Editing a nanobody against a fungal Nse1 homolog

The target is non-structural maintenance of chromosomes element 1 (Nse1) homolog from Cunninghamellaceae: MADHTYTNAHRLFVQSLLSHQILNEDKALEIYEKVCTLANAQPTDFALFVGEINHRINEYDMALRRGHDQQSGQEVIAFVNTKPDDLAQLATRYDANQITFLRRLIEMIVMADDEAFSVRSLAAIQLGQRMEPTMTSRATEEFLDQLVADRWLVVTSSGVYGFGTRALLELAGYLRDQFPDAIKECLMCTDLVTIGERCDLQPCAVRIHLHCAEQLFVNNQRPLVCPECSTSWSRSNTIGLPQS

The starting nanobody is: QVQLQESGGGLVMTGGSLRLSCAVSGRTSSVFAIAWFRQAPGKEREFVSGMPPYSHREYSADSVKDRFTISRDKTKNTVYLQMNSLKPEDTAVYYCAASPPFIRKRSFSAEDFDYWGQGTQVTVSS

This is the structural model for those sequences.
């Protein structure tokens, strides 16, 4: 019954997105218009088009997930595996030692002091030296480069690694299950916050993404106070990788 | 001045699909938590699916999980409920609702929603 809505445009879009893993919305819309043209279909509503794809592919433990890059605020869409309560989906690409390293690296990022949600390259190399079998500095650096290329991590020019948007979209369930207290949900959108603003009152758990705070305080002109505790909100008390 | 207008209801066979639309006017839909509720004859109104403000994250009742999806198109200022694999027990009047702006609750209780549409009838026949 629903198969009448699933066309060659949907198949071509999925094929394109598979090769990219994650795209910003502008590029995704460009591909959407192109595949509709190739399939002699009129591009009408991208949100419905994504929903039609998900209805078809969810039975294969896959989905297209939309979200925001927490640093830039840009909307993105990613092709994700939906079944993992752990990192098992990565075993097709990484070996067991690499997956164990990644699991420990994720913990270091999440548990970083002052909610920095990041790890310096030296600390990651030291983690590699503690692995069994040991990872050399070169092997660790090569694996970190691979994790950035595969969009699990991002790196700053000063060698600081944080979560890539792919990780936050695809591994959200894993992160929520493993670190329920260390990663807060955004007050506005309820997605995990690894880059954002925090309440100036230290025990307050309110965190808001940069893009959500812009909507709340600038576009909707709400008072600069914490919505939960009314403490003055400076907008300079940030968490995660610094804006650049 | 905020108004919600549902459309897309109708009669459909068991196993079929329908798409409901909720046109939001007066304000950008993204500032609200938006949810669909339904009420069958002789039953209480129940939560179906919802979205938080500024999010693509979906929340769904267990009875419709994996069959219904909610989405938001910000350019059309419209919220959709895609209903697949419909069953006779899905027969109800479906309501689109919006919370007060920036509500912080994670549960979708009907009393937390200020703005309601008029409803659209969905009938699933065997």
């Amino acid at each position: 019954m629903a198969d009448h809505t699933y066309t060659n445009a949907h198949r071509l879009f999925v094929q394109s997105l598979l090769s990219h893993q994650i795209l910003n919305e502008d590029k995704a819309l460009e591909i959407y218009e192109k595949v509709c043209t190739l399939a002699n279909a009129q591009p009408t509503d991208f949100a419905l088009f994504v929903g039609e794809i998900n209805h078809r592919i969810n039975e294969y433990d896959m989905a297209l997930r939309r979200g925001h890059d927490q640093q830039s605020g840009q909307e993105v869409i990613a092709f994700v595996n939906t079944k993992p309560d752990d990192l098992a989906q990565l075993a097709t690409r990484y070996d067991a030692n690499q997956i164990t390293f990644l699991r420990r690296l994720i913990e270091m990022i999440v548990m970083a002091d002052d909610e920095a949600f990041s790890v310096r390259s030296l600390a990651a190399i030291q983690l590699g030296q503690r692995m069994e079998p040991t990872m050399t500095s070169r092997a660790t650096e090569e694996f970190l480069d691979q994790l950035v290329a595969d969009r699990w991590l991002v790196v700053t020019s000063s060698g600081v690694y944080g979560f890539g948007t792919r990780a936050l979209l695809e591994l959200a369930g894993y992160l929520r299950d493993q670190f329920p207290d260390a990663i807060k949900e955004c007050l506005m959108c309820t997605d995990l916050v690894t880059i954002g603003e925090r309440c100036d009152l230290q025990p307050c758990a309110v965190r808001i993404h940069l893009h959500c705070a812009e909507q709340l305080f600038v576009n909707n002109q709400r008072p600069l106070v914490c919505p939960e505790c009314s403490t003055s909100w400076s907008r300079s008390n940030t968490i995660g990788l610094p804006q650049s | 001045q905020v108004q919600l207008q549902e459309s897309g209801g109708g009669l459909v066979m068991t196993g079929g699909s329908l798409r409901l639309s909720c046109a939001v006017s007066g304000r950008t839909s993204s500032v609200f938590a938006i949810a669909w509720f339904r009420q069958a004859p002789g039953k209480e109104r129940e939560f179906v699916s919802g979205m938080p403000p500024y999010s693509h994250r979906e929340y769904s009742a267990d009875s419709v999980k994996d069959r219904f999806t909610i989405s938001r198109d910000k350019t059309k200022n419209t919220v959709y409920l895609q209903m697949n694999s419909l069953k006779p027990e899905d027969t109800a009047v479906y309501y689109c609702a919006a919370s007060p702006p920036f509500i912080r609750k994670r549960s979708f209780s009907a009393e937390d929603f200020d703005y309601w549409g008029q409803g659209t009838q969905v009938t699933v026949s065997s």

The site includes the target's E185–D191 loop, strand residues R66–H68 and E75, a patch around Q215, L216, N220 and R222, and a region around D45, L48 and H55. Numbering runs sequentially along each chain, without an antibody scheme. All structures and binding outcomes here are computed predictions, not measurements. Every edit is to the nanobody, and each design is built on and compared with the incumbent, the best so far, initially the starting sequence.

Problem 1. What does P53V do in CDR2?

Solution. The modelled interaction gets much weaker. P53 only grazes target M188 and C189, yet with valine no reliable pose emerges. Proline restricts the backbone, so its value may lie in shaping the loop.

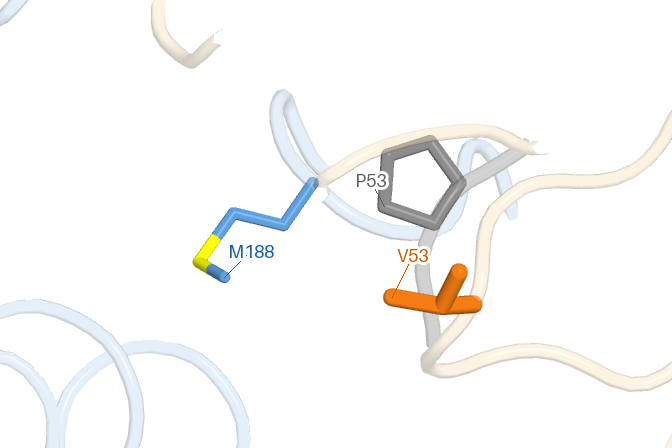
P53V is shown near target M188, with the old side chain gray, the new one orange and target residues blue. These views use one predicted model apiece and draw its polar contacts as dashes; only those that persist from model to model count as bonds in the text.

Problem 2. How does V31Y+P53Y, in CDR1 and CDR2, fare?

Solution. Predicted binding weakens sharply. Y31 reaches target L216, N220 and R222, where valine had no stable contact, and Y53 meets target M188, Q215 and N220. But the pose shifts, and framework Y80 loses target D45. Added contacts need not mean a better fit.

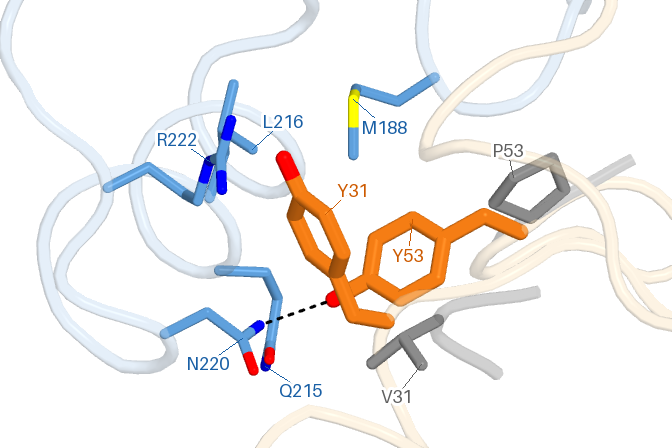
V31Y+P53Y is shown with target M188, Q215, L216, N220 and R222.

Problem 3. What follows from R104K+R106K in CDR3?

Solution. The modelled interaction is essentially unchanged. K106 keeps the salt bridge to target E185 but stops packing on T190. K104 loses the bridge to target E228 and only brushes L187. Neither arginine seems essential when lysine preserves the charge.

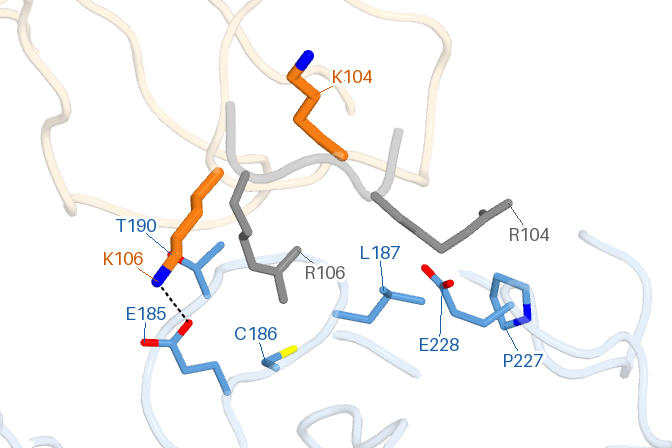
R104K+R106K is shown with target E185, L187, T190 and E228.

Problem 4. What is the effect of R57N in CDR2?

Solution. The modelled interaction becomes far weaker. R57 forms a salt bridge with target E185 and hydrogen bonds to T190, including its backbone, despite lying near the like-charged R176. The shorter, neutral asparagine bonds to target T190 and D191 but loses E185, while binder R104 loses target E228. The new bonding apparently fails to compensate in this loop.

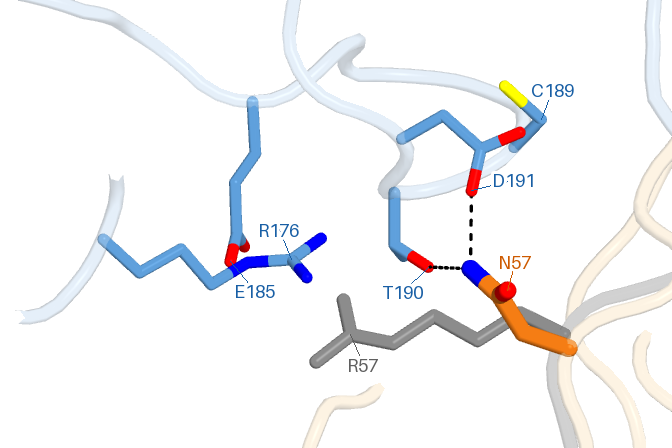
R57N is shown with target R176, E185, T190 and D191.

Problem 5. How does F102Q, in CDR3, compare?

Solution. It weakens the modelled interaction. F102 rests against target M188, L216, N220 and R222, whereas glutamine finds no lasting contact. A polar amide probably suits this partly hydrophobic patch less well than a broad ring.

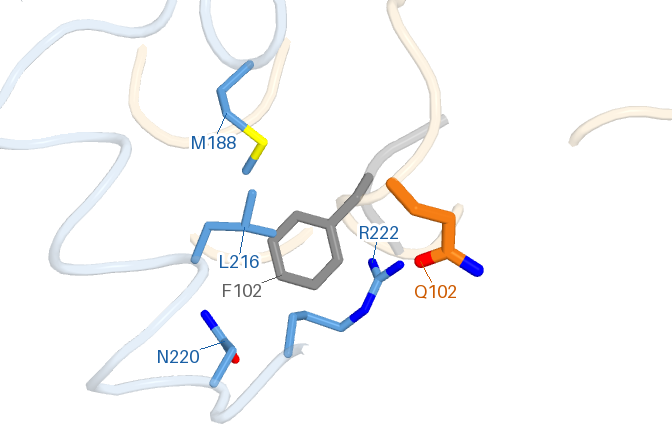
F102Q is shown with target M188, L216, N220 and R222.

Problem 6. What happens with R27Q+F102M, in CDR1 and CDR3?

Solution. Predicted binding gets weaker. Q27 loses arginine's hydrogen bond to target N220. M102 keeps target L216 and R222 and adds P227, but gives up M188 and N220. Either edit could be responsible.

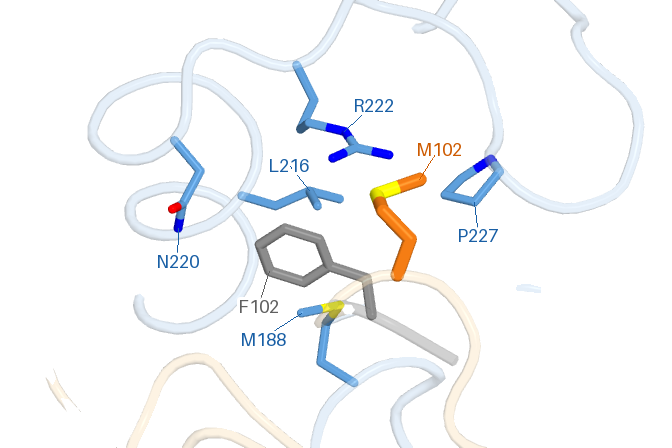
F102M is shown with target M188, L216, N220, R222 and P227.

Problem 7. What does Y54A+S55Y do in CDR2?

Solution. The modelled interaction is much weaker, with no dependable pose. In the incumbent, Y54 packs against target M188 and Q215, and S55 hydrogen bonds to the backbone of target C189. Removing one ring may cost packing and adding the other may cause crowding, but the effects cannot be separated.

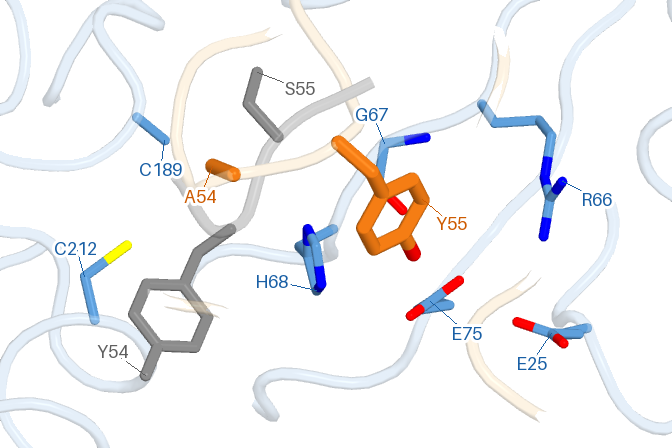
Y54A+S55Y is laid onto the earlier design's pose, with target R66, H68, E75 and C189.

Problem 8. How does S55G+R57S, also in CDR2, fare?

Solution. The modelled interaction holds about level. G55 loses the hydrogen bond to target C189, and S57 trades target E185 and T190 for a bond to D191. Binder R19 gains a salt bridge to target D45, and binder H56 packs against target G67. These gains may offset the losses, so the R57 salt bridge is not always required.

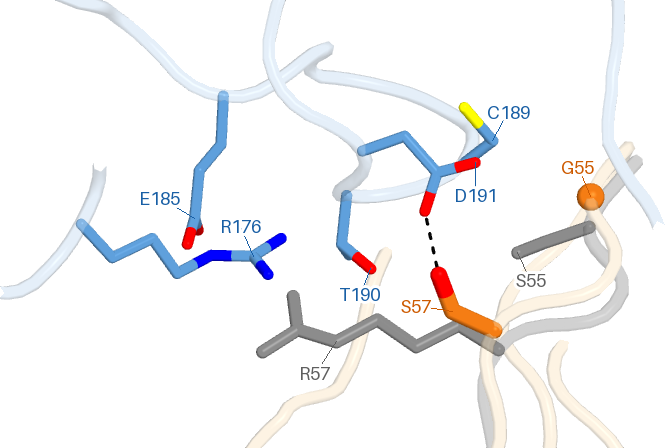
S55G+R57S is shown with target E185, C189, T190 and D191.

Problem 9. What comes of F102Q+R104L in CDR3?

Solution. The modelled interaction weakens. Q102 retains only target R222, and L104 loses target L187 and E228. Since F102Q alone does similarly, the missing ring could account for the result.

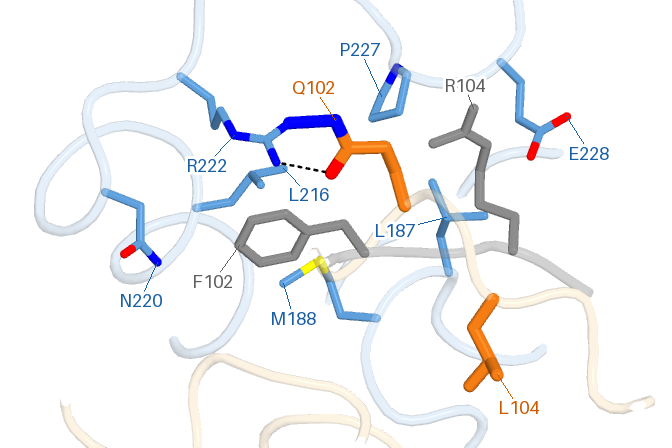
F102Q+R104L is shown with target L187, M188, L216, R222 and E228.

Problem 10. What does P53V+I103L, in CDR2 and CDR3, do?

Solution. Predicted binding is far weaker. Neither new residue holds a target contact. Binder F32 gains target M188 and L216, but binder P52 loses its packing on target T190, and R57 loses its salt bridge to target E185 and a bond to T190. This fits the idea that proline organizes its neighbours.

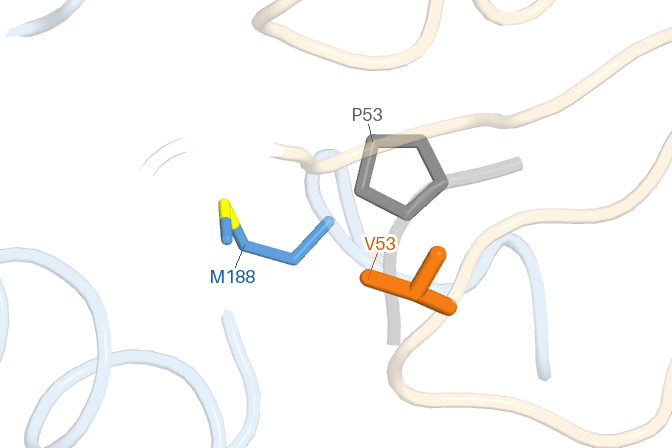
P53V is shown near target M188.

Problem 11. How does P53A+R104H, in CDR2 and CDR3, compare?

Solution. The modelled interaction weakens greatly. No trustworthy pose remains, so new contacts cannot be read. Losing proline is the likelier cause, given the earlier designs, although histidine's share is unknown.

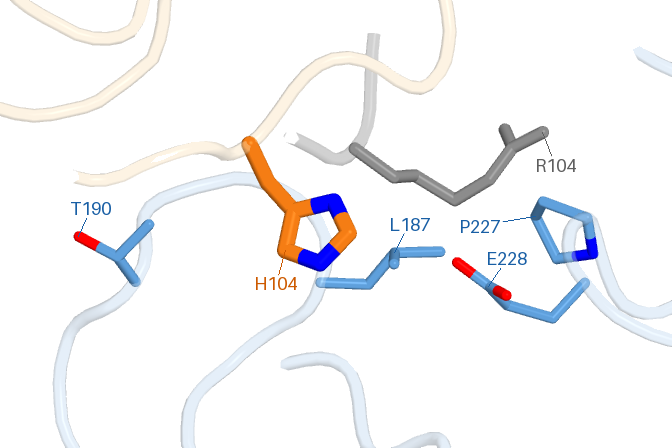
R104H is shown with target L187, T190, P227 and E228.

Problem 12. What follows from H56F+F113M, in CDR2 and CDR3?

Solution. The modelled interaction gets stronger, and this design becomes the incumbent. H56 packed against target R66 and hydrogen bonded to E75. F56 gives up that bond but lies across target R66, G67, H68 and E75, suggesting that this strand surface suits a nonpolar ring. Position 113 has no stable contact before or after, though neither edit is tested alone. Binder R104 also loses its bridge to target E228.

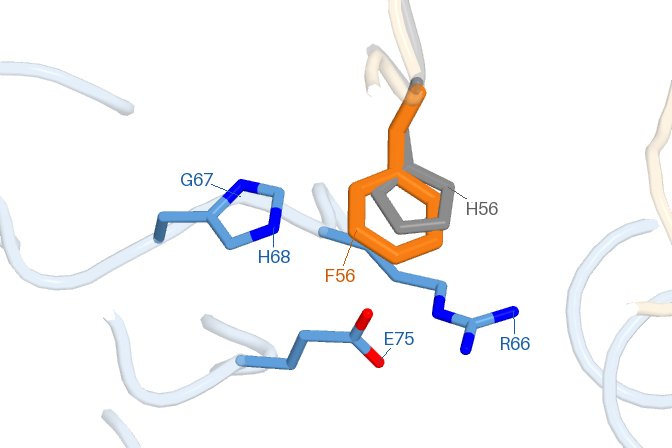
H56F is shown with target R66, G67, H68 and E75.

Problem 13. What does R57N do in CDR2 of this incumbent?

Solution. It makes the modelled interaction weaker. Asparagine again bonds to target T190 and D191 without reaching E185, and binder P53 loses its packing on target M188. Because serine was tolerated alongside G55, the cost probably depends on the surrounding loop as well as on charge.

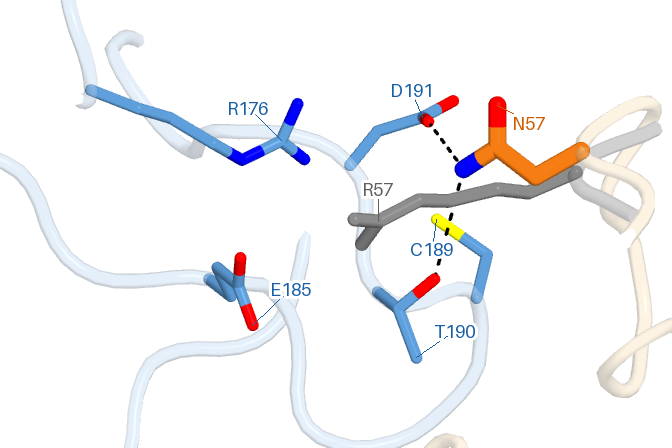
R57N is shown with target R176, E185, T190 and D191.

Problem 14. What is the effect of R104N in CDR3?

Solution. The modelled interaction strengthens, and R104N joins H56F+F113M in the incumbent. Both arginine and asparagine only skim target L187, M188 and T190, while framework D73 gains packing on target D45. The contacts do not clearly explain the gain, although a long, charged side chain may offer little once its salt bridge is gone.

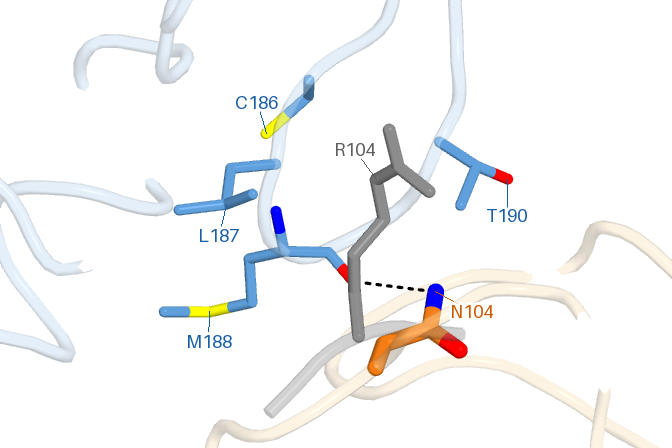
R104N is shown with target C186, L187, M188 and T190.

Problem 15. How does F32Y, in CDR1, fare?

Solution. Predicted binding weakens. Neither ring holds a target contact, yet the pose shifts. Binder S30 and V31 meet target N220, while framework R19 leaves target L48 for D45 and framework D73 loses D45. The added hydroxyl presumably acts indirectly.

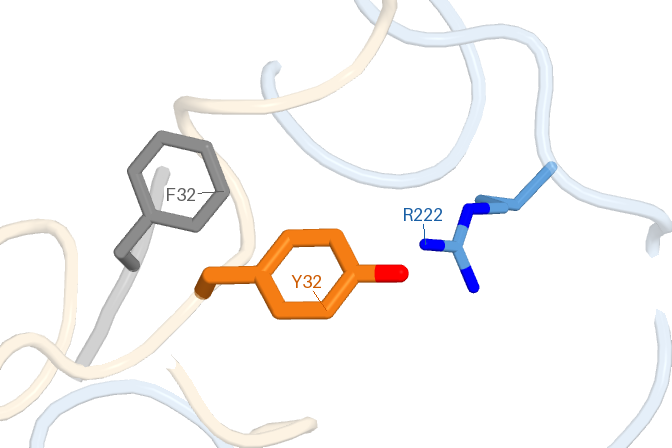
F32Y is shown near target R222.

Problem 16. What happens with F32Y+R57N, in CDR1 and CDR2?

Solution. The modelled interaction gets weaker, as with each edit alone. Y32 has no stable contact, and the pose shifts. N57 bonds to target T190, D191 and the C189 backbone, but salt bridges are lost from position 57 to target E185 and from framework K76 to target D45.

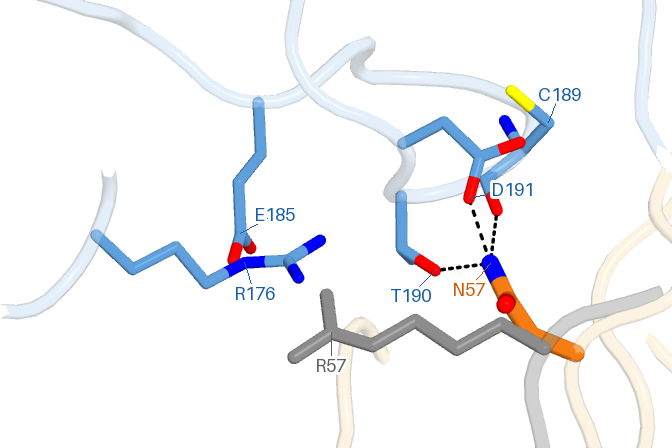
R57N is shown with target E185, C189, T190 and D191.

Problem 17. What does A110V do in CDR3?

Solution. The modelled interaction stays much the same, and the incumbent stands. Neither side chain engages the target, which may explain the tolerance. Framework K76 loses its bridge to target D45 at no evident cost.

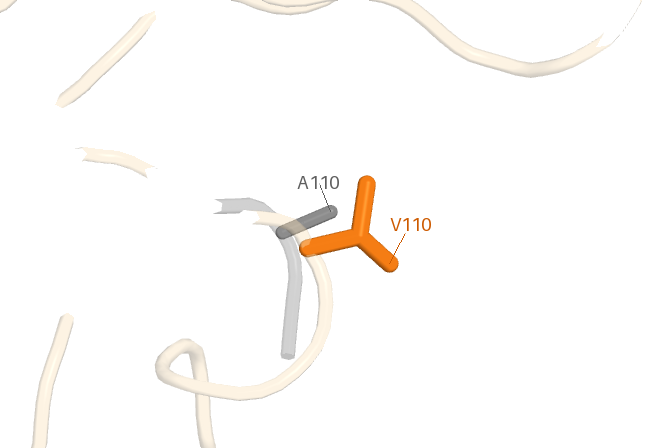
A110V is shown with no target residue near enough to draw.

The best design carries H56F+F113M+R104N, with a confidently modelled interface and far stronger predicted binding than the start: QVQLQESGGGLVMTGGSLRLSCAVSGRTSSVFAIAWFRQAPGKEREFVSGMPPYSFREYSADSVKDRFTISRDKTKNTVYLQMNSLKPEDTAVYYCAASPPFINKRSFSAEDMDYWGQGTQVTVSS

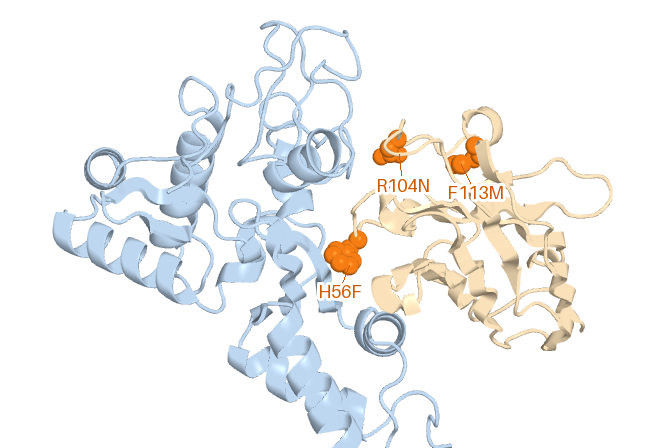
The final complex has the target in pale blue, the binder in pale orange and the changed side chains as orange spheres.

The predictions favor a binder whose CDR2 fits along the target's M188–T190 stretch, with proline at 53 and, less certainly, tyrosine at 54 and a small residue at 55. They favor phenylalanine at 102 against target L216, N220 and R222, and probably at 56 against target R66–H68 and E75. Arginine at 57 and arginine or lysine at 106 pair with target E185, although serine at 57 is tolerated with glycine at 55. At 104, neutral asparagine is preferred to arginine in the F56 and M113 background. Framework R19, K74, K76, Y80 and N84 complete the interface around target D45, L48, H55 and E75, but are untested by edits.

The predictions disfavor replacing binder P53 and introducing N57, Q102 or Y32. They also counsel against chasing extra contacts that shift the whole pose.